# Recognition of a PE domain-containing protein by a nanobody

A helical surface that mixes charged, aromatic and aliphatic side chains poses a problem of balance. Its nonpolar patches need covering, yet any polar group that loses its water in the process needs a new partner. The target here, a PE domain-containing protein from an unclassified Nocardioides, presented such a surface to a nanobody.

Target sequence: MKMAGPESGYDLGVDLSRLWWAGKYHIGETVVGHMEAAANNVPSEAGDLYRSGGWGAPDGANGPAAAIESYASKLHTMLVTNARNFREVGEALVLVANDYAATDQAARDELNNRKKQIQQVEGH

Starting nanobody: DVQLQESGGGLVQAGGSLRLSCAASGSTFSLYLQGWWRQAPGKEREFVARIYYNGNTYLADSVKGRFTISIDSAENTLALQMNRLKPEDTAVYYCFAFNEYQYWGQGTQVTVSS

Predicted structure:
């Protein structure tokens, strides 16, 4: 990507608008929202779904039901943690887009136009 | 990259019901929100309802309690269930969708006779 005079400023504004949207909405809302929904779908009683003591297997603190519950708990934690990390990435992209746009009026104008488009759709 | 096609419009008597549908094709995974606007003859286009990617919905005060918006994710279609229709609901209804771009359908006529 090349940057040059005022025509580059408009093209930079388009690129920053895509970055801002990616950070604010695609990652920060949609991707994070899907990860949070997946975390909520992890069974909270996964160990109870496994037949304990069957086939002579031990069941207790270290048995198959406990291991399954431990994996479900770790999966839930990983999804929640990843959702938080992606939210922070999204916030960082928004900051980068805003910071770069602050020093180039054509880029800032284009980014602000895109922000206004969502405001108009939502009736602010 | 998203194309919208409305269906389900028509003529109905006051007090009746209609269900509008909007089929979305193309890159629909990235849509942040979808919804319906309407335009009566000689009037400006007015908001009717919208639904966000997470299922949150908003309806205009004039249609609350009568209209319901929903998405059938299996068929990737947006629906507007319109009950207890009134003559003032007569308009062209437009499907819209939004991400970093705005997408509009061609419109479908709803006419409510008294």
């Amino acid at each position: 990507m090349k940057m040059a005079g005022p025509e580059s400023g408009y093209d930079l504004g388009v690129d920053l608008s895509r970055l801002w949207w990616a950070g604010k909405y695609h990652i920060g809302e949609t991707v994070v929202g899907h990860m949070e929904a997946a975390a909520n779908n992890v069974p909270s009683e996964a160990g109870d779904l496994y037949r304990s003591g069957g086939w002579g297997a031990p069941d207790g603190a270290n048995g198959p039901a406990a291991a399954i519950e431990s994996y479900a708990s770790k999966l839930h934690t990983m999804l929640v943690t990843n959702a938080r990390n992606f939210r922070e990435v999204g916030e960082a992209l928004v900051l980068v887009a805003n910071d770069y746009a602050a020093t180039d009026q054509a880029a800032r104008d284009e980014l602000n136009n895109r922000k206004k488009q969502i405001q108009q759709v939502e009736g602010h | 990259d998203v194309q919208l096609q409305e269906s389900g419009g028509g003529l109905v008597q006051a007090g009746g019901s209609l269900r509008l549908s909007c089929a979305a094709s193309g890159s629909t995974f990235s849509l942040y929100l979808q919804g319906w606007w309407r335009q009566a003859p000689g009037k400006e286009r007015e908001f009717v309802a919208r639904i966000y990617y997470n299922g949150n919905t908003y309806l205009a005060d004039s249609v609350k309690g009568r209209f319901t918006i929903s998405i059938d994710s299996a068929e990737n279609t947006l629906a507007l269930q319109m009950n207890r229709l009134k003559p003032e609901d007569t308009a062209v209804y437009y499907c819209f969708a939004f991400n970093e771009y705005q997408y509009w359908g061609q419109g479908t006529q709803v006419t409510v006779s008294s």

Residues are numbered sequentially along each chain, without an antibody numbering scheme. All structures and changes in binding were computational predictions, and none was observed experimentally.

In the starting model, the binder's CDR1 lay against target residues W21, Y25, H26, E29, I118 and V121. CDR2 reached the target's E29, T30 and E122, while CDR3 met its R18, W21 and the helix bearing Q117. Each trial made substitutions in the parent sequence, meaning the best design up to that point.

1. Judged against the starting sequence, the Y52K+Y53I+N99D+E100P variant had a firmer predicted hold on the target. In CDR2, Y52 had hydrogen-bonded to the target's E122, whereas K52 formed salt bridges with both E122 and E29. I53 gave up the tyrosine's hydrogen bonds to E29 and only grazed the target's T30. In CDR3, D99 replaced packing on the target's W21 with hydrogen bonds to W21 and H26, and P100 still rested on W21. A cation between carboxylates was chemically apt, but no single substitution could be credited. All four were carried forward.

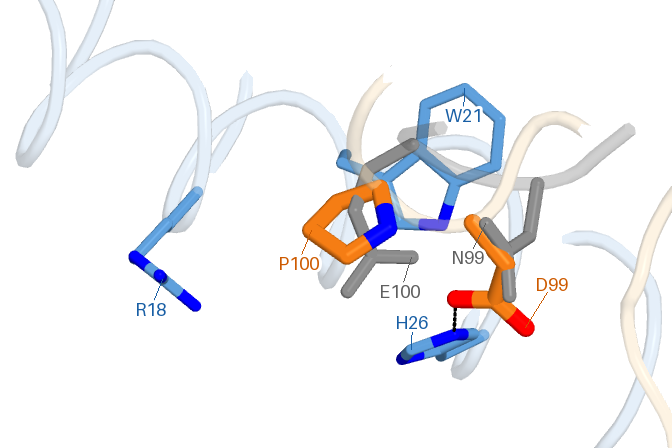
E100P and N99D near the target's R18, W21 and H26, with old side chains in gray, new ones in orange and target residues in blue. These views use one predicted model apiece and draw its polar contacts as dashes; only those that persist from model to model count as bonds in the text.

2. With L33W+R50F+D99E+P100H in place, the binder fell far short of the parent sequence in predicted binding. L33 in CDR1 and R50 in CDR2 had both packed on the target's V121, and R50 had hydrogen-bonded to the backbone of V121 and E122. The variant could not be placed reliably on the target. Crowding by the new rings or disruption of the CDR3 contacts around the target's W21 may have contributed.

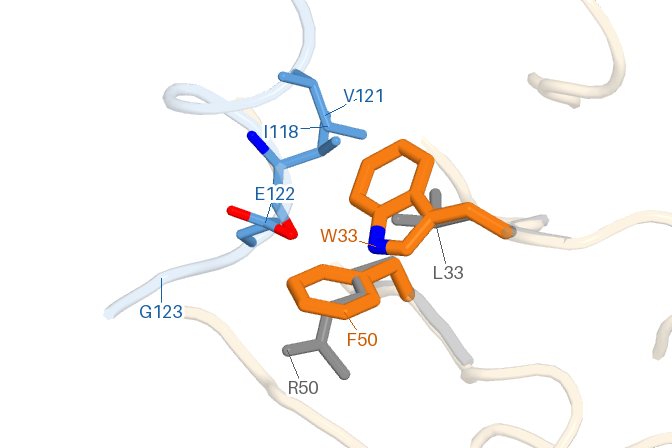
R50F and L33W, laid onto the parent's pose, beside the target's I118, V121, E122 and G123.

3. R50G greatly weakened predicted binding. Glycine removed the side chain that had lain against the target's V121 and donated hydrogen bonds to the neighboring backbone, and no dependable pose remained. This parent apparently relied on the arginine.

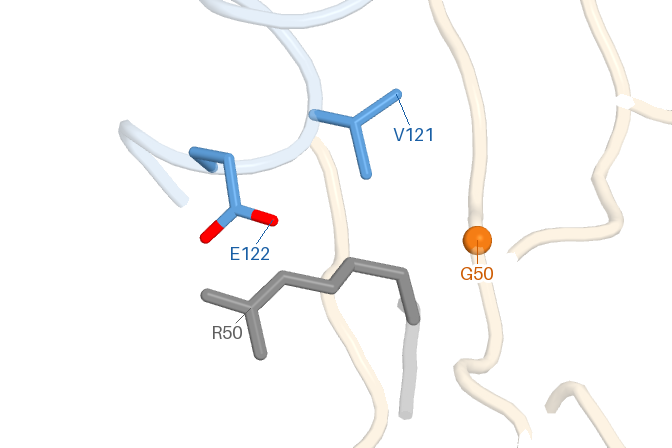
R50G beside the target's V121 and E122.

4. The I53F+F98Y+P100E+Q102E variant was computed to be a step down in binding. In the parent's CDR3, F98 had packed among the target's W21, R114, Q117 and I118, with P100 on W21 and Q102 on Q117. I53 had made little contact. The substitutions brought a hydroxyl and new charges into this region, but with the pose uncertain, the cause could not be located.

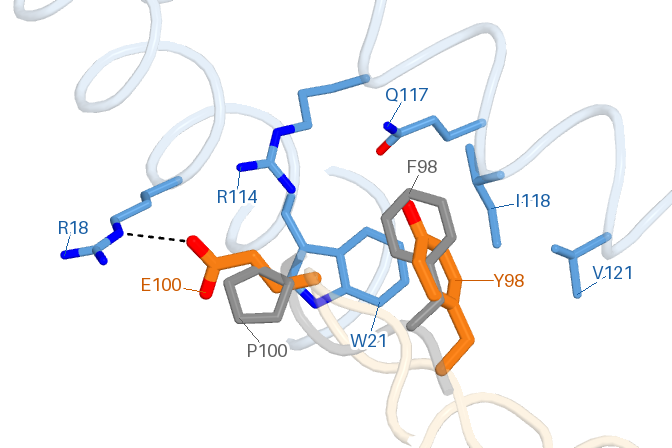
F98Y and P100E near the target's R18, W21, R114, Q117, I118 and V121.

5. Swapping in Y101A gave a much weaker predicted binder. This CDR3 tyrosine had packed against the target's R18 and R114 and hydrogen-bonded to R18. The variant had no convincing pose, plausibly because a methyl group offered the arginines neither an aromatic face nor a polar partner.

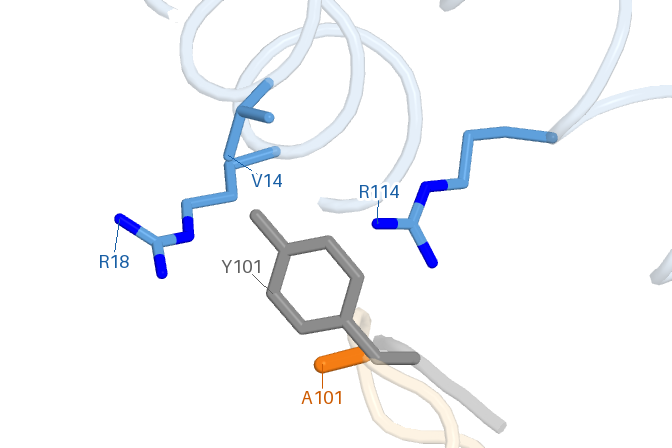
Y101A near the target's V14, R18 and R114.

6. Relative to the parent sequence, the Y32K variant's modelled hold was far looser. Y32 in CDR1 had packed on the target's W21, Y25 and E29 while hydrogen-bonding to E29. Lysine could in principle have paired with that glutamate, but no reliable complex emerged. A flexible cation was probably a poor replacement for a ring among aromatic neighbors.

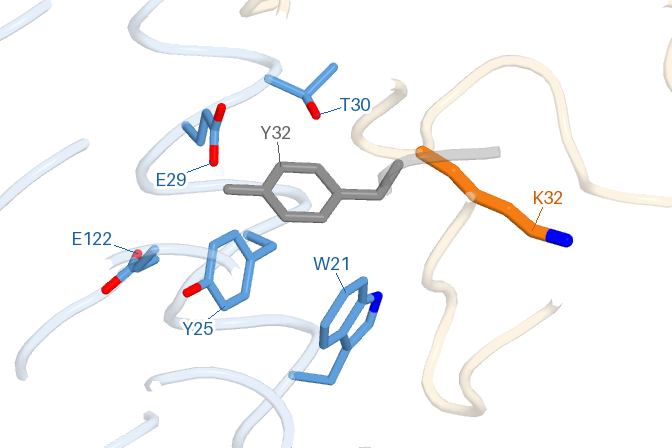
Y32K near the target's W21, Y25, E29, T30 and E122.

7. Carrying F98L+D99E, the binder greatly underperformed the parent sequence in the predictions. Leucine reduced the side chain lying between the target's W21 and I118, and glutamate lengthened the one that had hydrogen-bonded to its W21 and H26. Such bonds are sensitive to reach, but the pose was unresolved and either substitution could have been responsible.

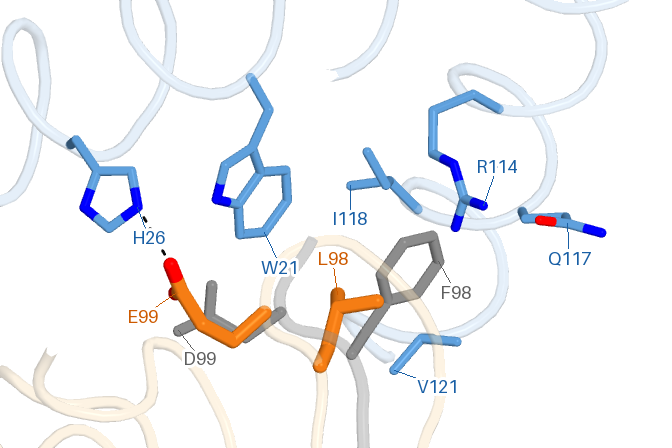
F98L and D99E near the target's W21, H26, R114, Q117, I118 and V121.

8. Y58K+F98M+P100E+Y101D weakened computed binding. Y58 in CDR2 had rested on the target's G123 and H124, while the three CDR3 residues had covered the area around its R18, W21 and R114. All four rings were removed at once and no trustworthy pose resulted, so little could be concluded about any one position.

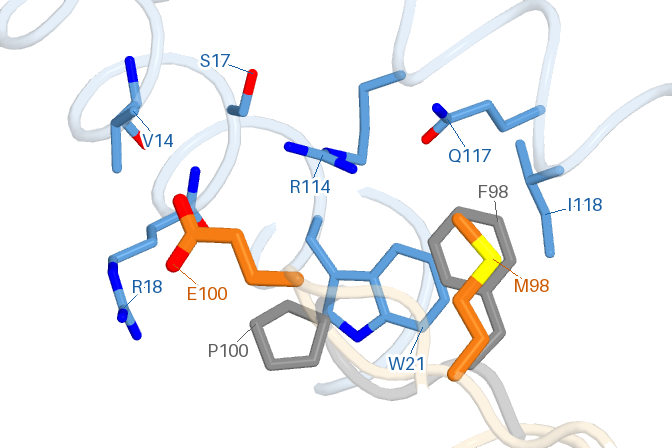
F98M and P100E, laid onto the parent's pose, near the target's V14, S17, R18, W21, R114, Q117 and I118.

9. F98Q emerged from the calculation as an improvement in binding. Glutamine kept the packing on the target's W21 and I118 but not that on R114 and Q117, and the binder's Y101 lost its hydrogen bond to the target's R18. These losses did not explain the gain, although an amide may have suited the partly polar surroundings better than a phenyl ring. The substitution was retained.

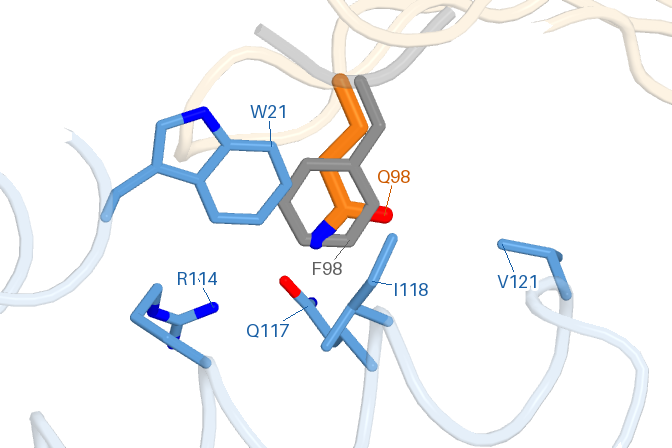
F98Q near the target's W21, R114, Q117, I118 and V121.

10. Introducing I53Y+N54P+Y58K+Y101Q left a weaker predicted binder. In CDR2, Y53 packed on the target's T30, G33 and H34, P54 brushed H34, and K58 hydrogen-bonded to the backbone of the target's H124. However, Q101 scarcely reached the target's arginines, where the tyrosine had packed on V14 and R114. The binder's framework residues W37 and F47 also left the target's V121, and R50 lost its bond to that residue's backbone. The new CDR2 contacts apparently did not repay these losses.

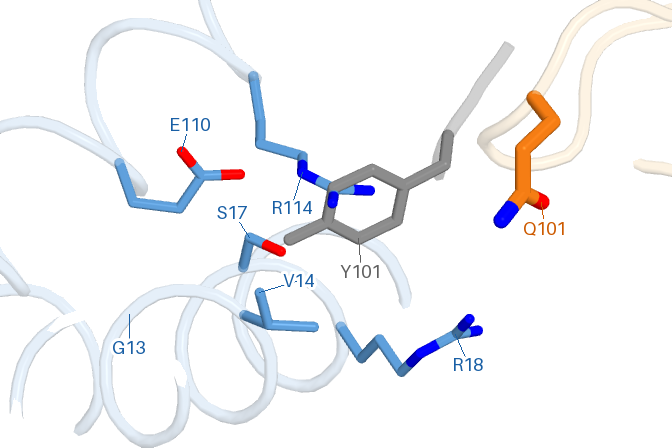
Y101Q near the target's G13, V14, S17, R18, E110 and R114.

11. Compared with the parent sequence, the Y32F+Y101Q variant was predicted to hold the target far more loosely. Phenylalanine preserved the ring at position 32 but lacked the hydroxyl for bonding to the target's E29, while glutamine removed the ring that had lain on its V14 and R114. The pose was indeterminate, and the two effects could not be separated.

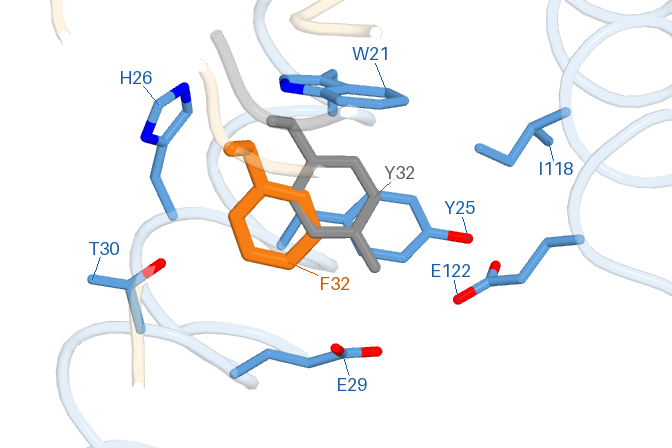
Y32F near the target's W21, Y25, H26, E29, T30, I118 and E122.

12. With Y32W, the binder's predicted affinity fell far below that of the parent sequence. Tryptophan could not be modelled convincingly in the tyrosine's place against the target's W21, Y25 and E29. Aromatic character alone thus seemed insufficient, and the site probably favored the size and hydroxyl position of tyrosine.

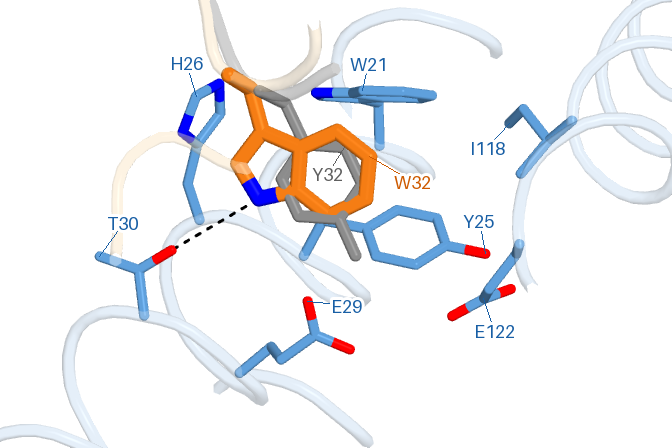
Y32W near the target's W21, Y25, H26, E29, T30, I118 and E122.

13. Y58E reduced modelled binding. The glutamate exchanged packing on the target's G123 for a hydrogen bond to its H124, which the binder's F47 now also touched. Meanwhile W37 and F47 lost their packing on the target's V121, and R50 its backbone bond there. A polar contact at the chain's end seemed poor compensation for uncovering the valine.

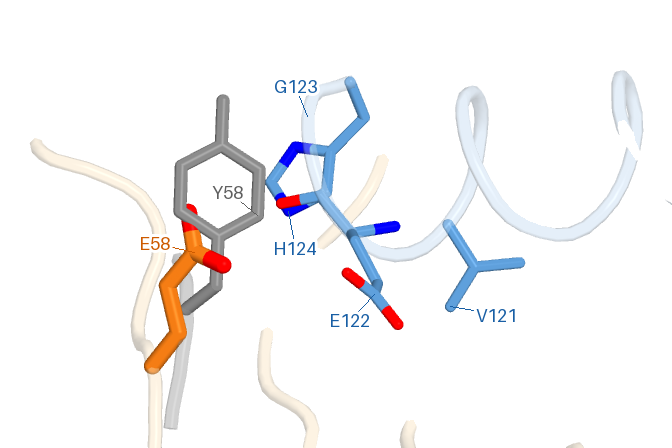
Y58E beside the target's V121, E122, G123 and H124.

14. Q34M+Y101D was assessed computationally as a gain in binding. Position 34 in CDR1 made no persistent target contact before or after. D101 replaced the tyrosine's packing with salt bridges to the target's R18 and R114, and the backbone of the binder's P100 gained a hydrogen bond to R114. Charge pairing was the likeliest explanation, although an indirect contribution from methionine could not be excluded, and Y101D had also been part of the weaker combination in trial 8. Both substitutions were carried forward.

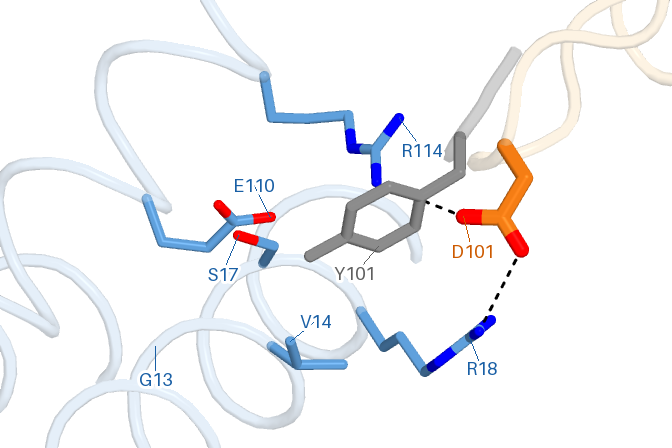
Y101D near the target's G13, V14, S17, R18, E110 and R114.

15. Substituting Y58K produced a binder expected to be weaker than the parent sequence. Lysine still packed on the target's G123, and the binder's K52 gained packing on the target's E122, but the distant bond from the P100 backbone to the target's R114 disappeared. The local contacts offered no clear explanation. Since glutamate had also lowered predicted binding, the tyrosine ring may have mattered more than either charge.

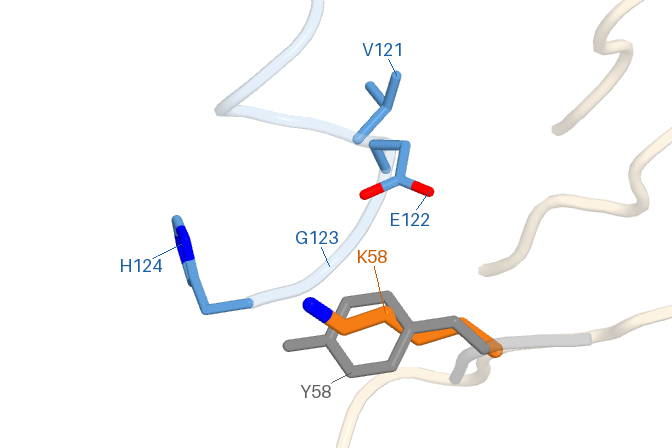
Y58K beside the target's V121, E122, G123 and H124.

16. Set against the parent sequence, the P100E variant had a far looser computed hold. Glutamate kept contact with the target's W21 and the backbone bond to its R114, and added a salt bridge to R18. Elsewhere, the binder's Y32 shifted its hydrogen bond from the target's E29 to E122, K52 lost its salt bridge to E29, and D99 lost its bond to W21. Proline's rigidity may have kept CDR3, and with it the wider interface, in register.

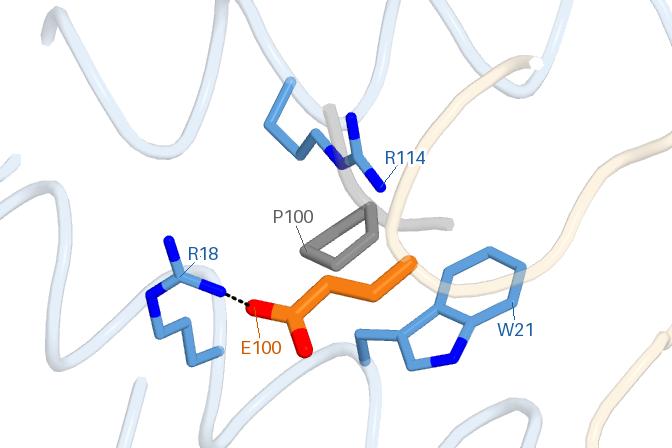
P100E near the target's R18, W21 and R114.

17. Bearing L33P, the binder was predicted to perform far worse than the parent sequence. Leucine had packed on the target's V121, and no secure pose was found without it. Proline has a shorter reach and no backbone NH, so it may have both uncovered the valine and distorted the backbone next to the binder's Y32.

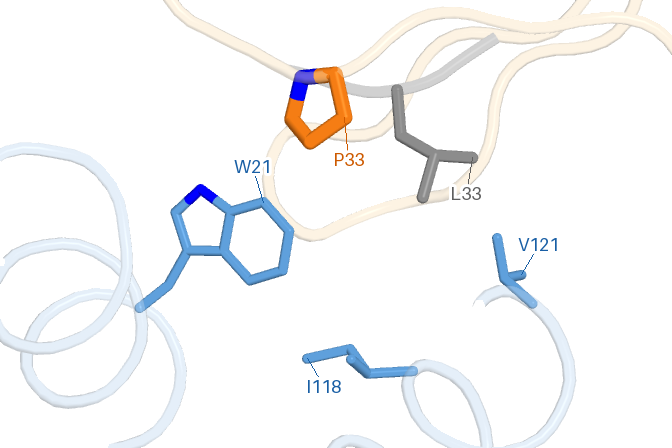
L33P near the target's W21, I118 and V121.

18. R50G strengthened predicted binding. Glycine made no lasting contact, forfeiting the arginine's interactions with the target's V121 and E122. However, the binder's L33 gained packing on the target's I118, and W37 packed on its Q117 and exchanged packing on Q120 for a hydrogen bond. The binder's Y32 and Y58 lost packing on the target's E29 and G123, respectively. Removing the long side chain may have let the framework settle differently against the helix. The same substitution had been strongly unfavorable in trial 3, so its value evidently depended on the intervening Q34M, F98Q and Y101D, singly or together. It was retained.

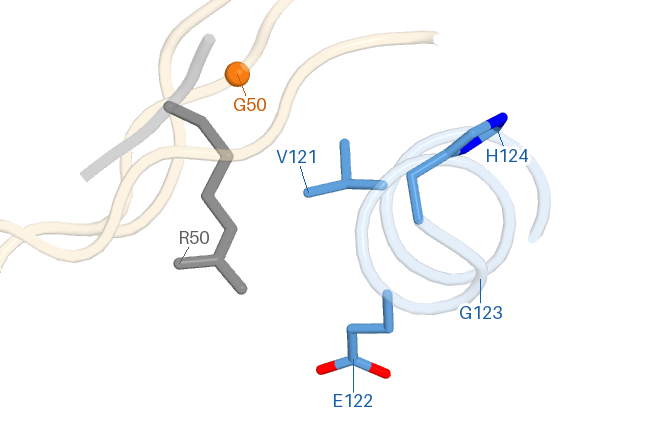
R50G beside the target's V121, E122, G123 and H124.

19. F96K registered in the model as a decline in binding. This CDR3 phenylalanine had packed on the target's Q117, which lysine hardly reached. The binder's W37 also lost Q117, and Q98 and Q102 lost their hydrogen bonds to the backbone of the target's R114. A new bond from Q98 to Q117 and packing of Y58 on the target's E122 and H124 apparently did not compensate. The ring probably helped to seat its neighbors on this helix.

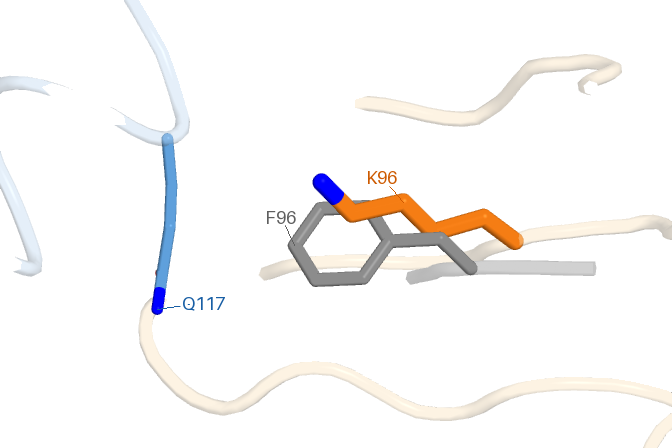
F96K beside the target's Q117.

The best design was that of trial 18, which carried Q34M+R50G+Y52K+Y53I+F98Q+N99D+E100P+Y101D. Its interface was modelled with confidence, and its predicted binding was far better than that of the starting nanobody.

Final sequence: DVQLQESGGGLVQAGGSLRLSCAASGSTFSLYLMGWWRQAPGKEREFVAGIKINGNTYLADSVKGRFTISIDSAENTLALQMNRLKPEDTAVYYCFAQDPDQYWGQGTQVTVSS

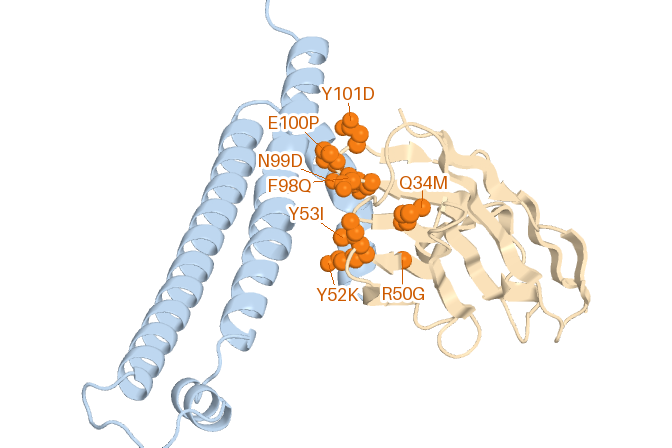
The final complex, with the target in pale blue, the binder in pale orange and side chains that differ from the start as orange spheres.

Overall, the predictions favored a binder with complementary charges around well-fitted packing. Lysine at binder position 52 paired with the target's E29 and E122, and aspartate at 101 with its R18 and R114, although neither was tested alone. Around the target's W21, the preferred binder residues were tyrosine at 32, which also bonded to E29, glutamine at 98, aspartate at 99 and proline at 100. The target's Q117, I118 and V121 were covered by the binder's nonpolar and aromatic L33, W37, F47, Y58 and F96. Glycine at 50 was favored only in the later sequence background. The predictions argued against replacing Y32, placing proline at 33, putting a charge at 58 or lysine at 96, and giving up P100, even for an additional salt bridge.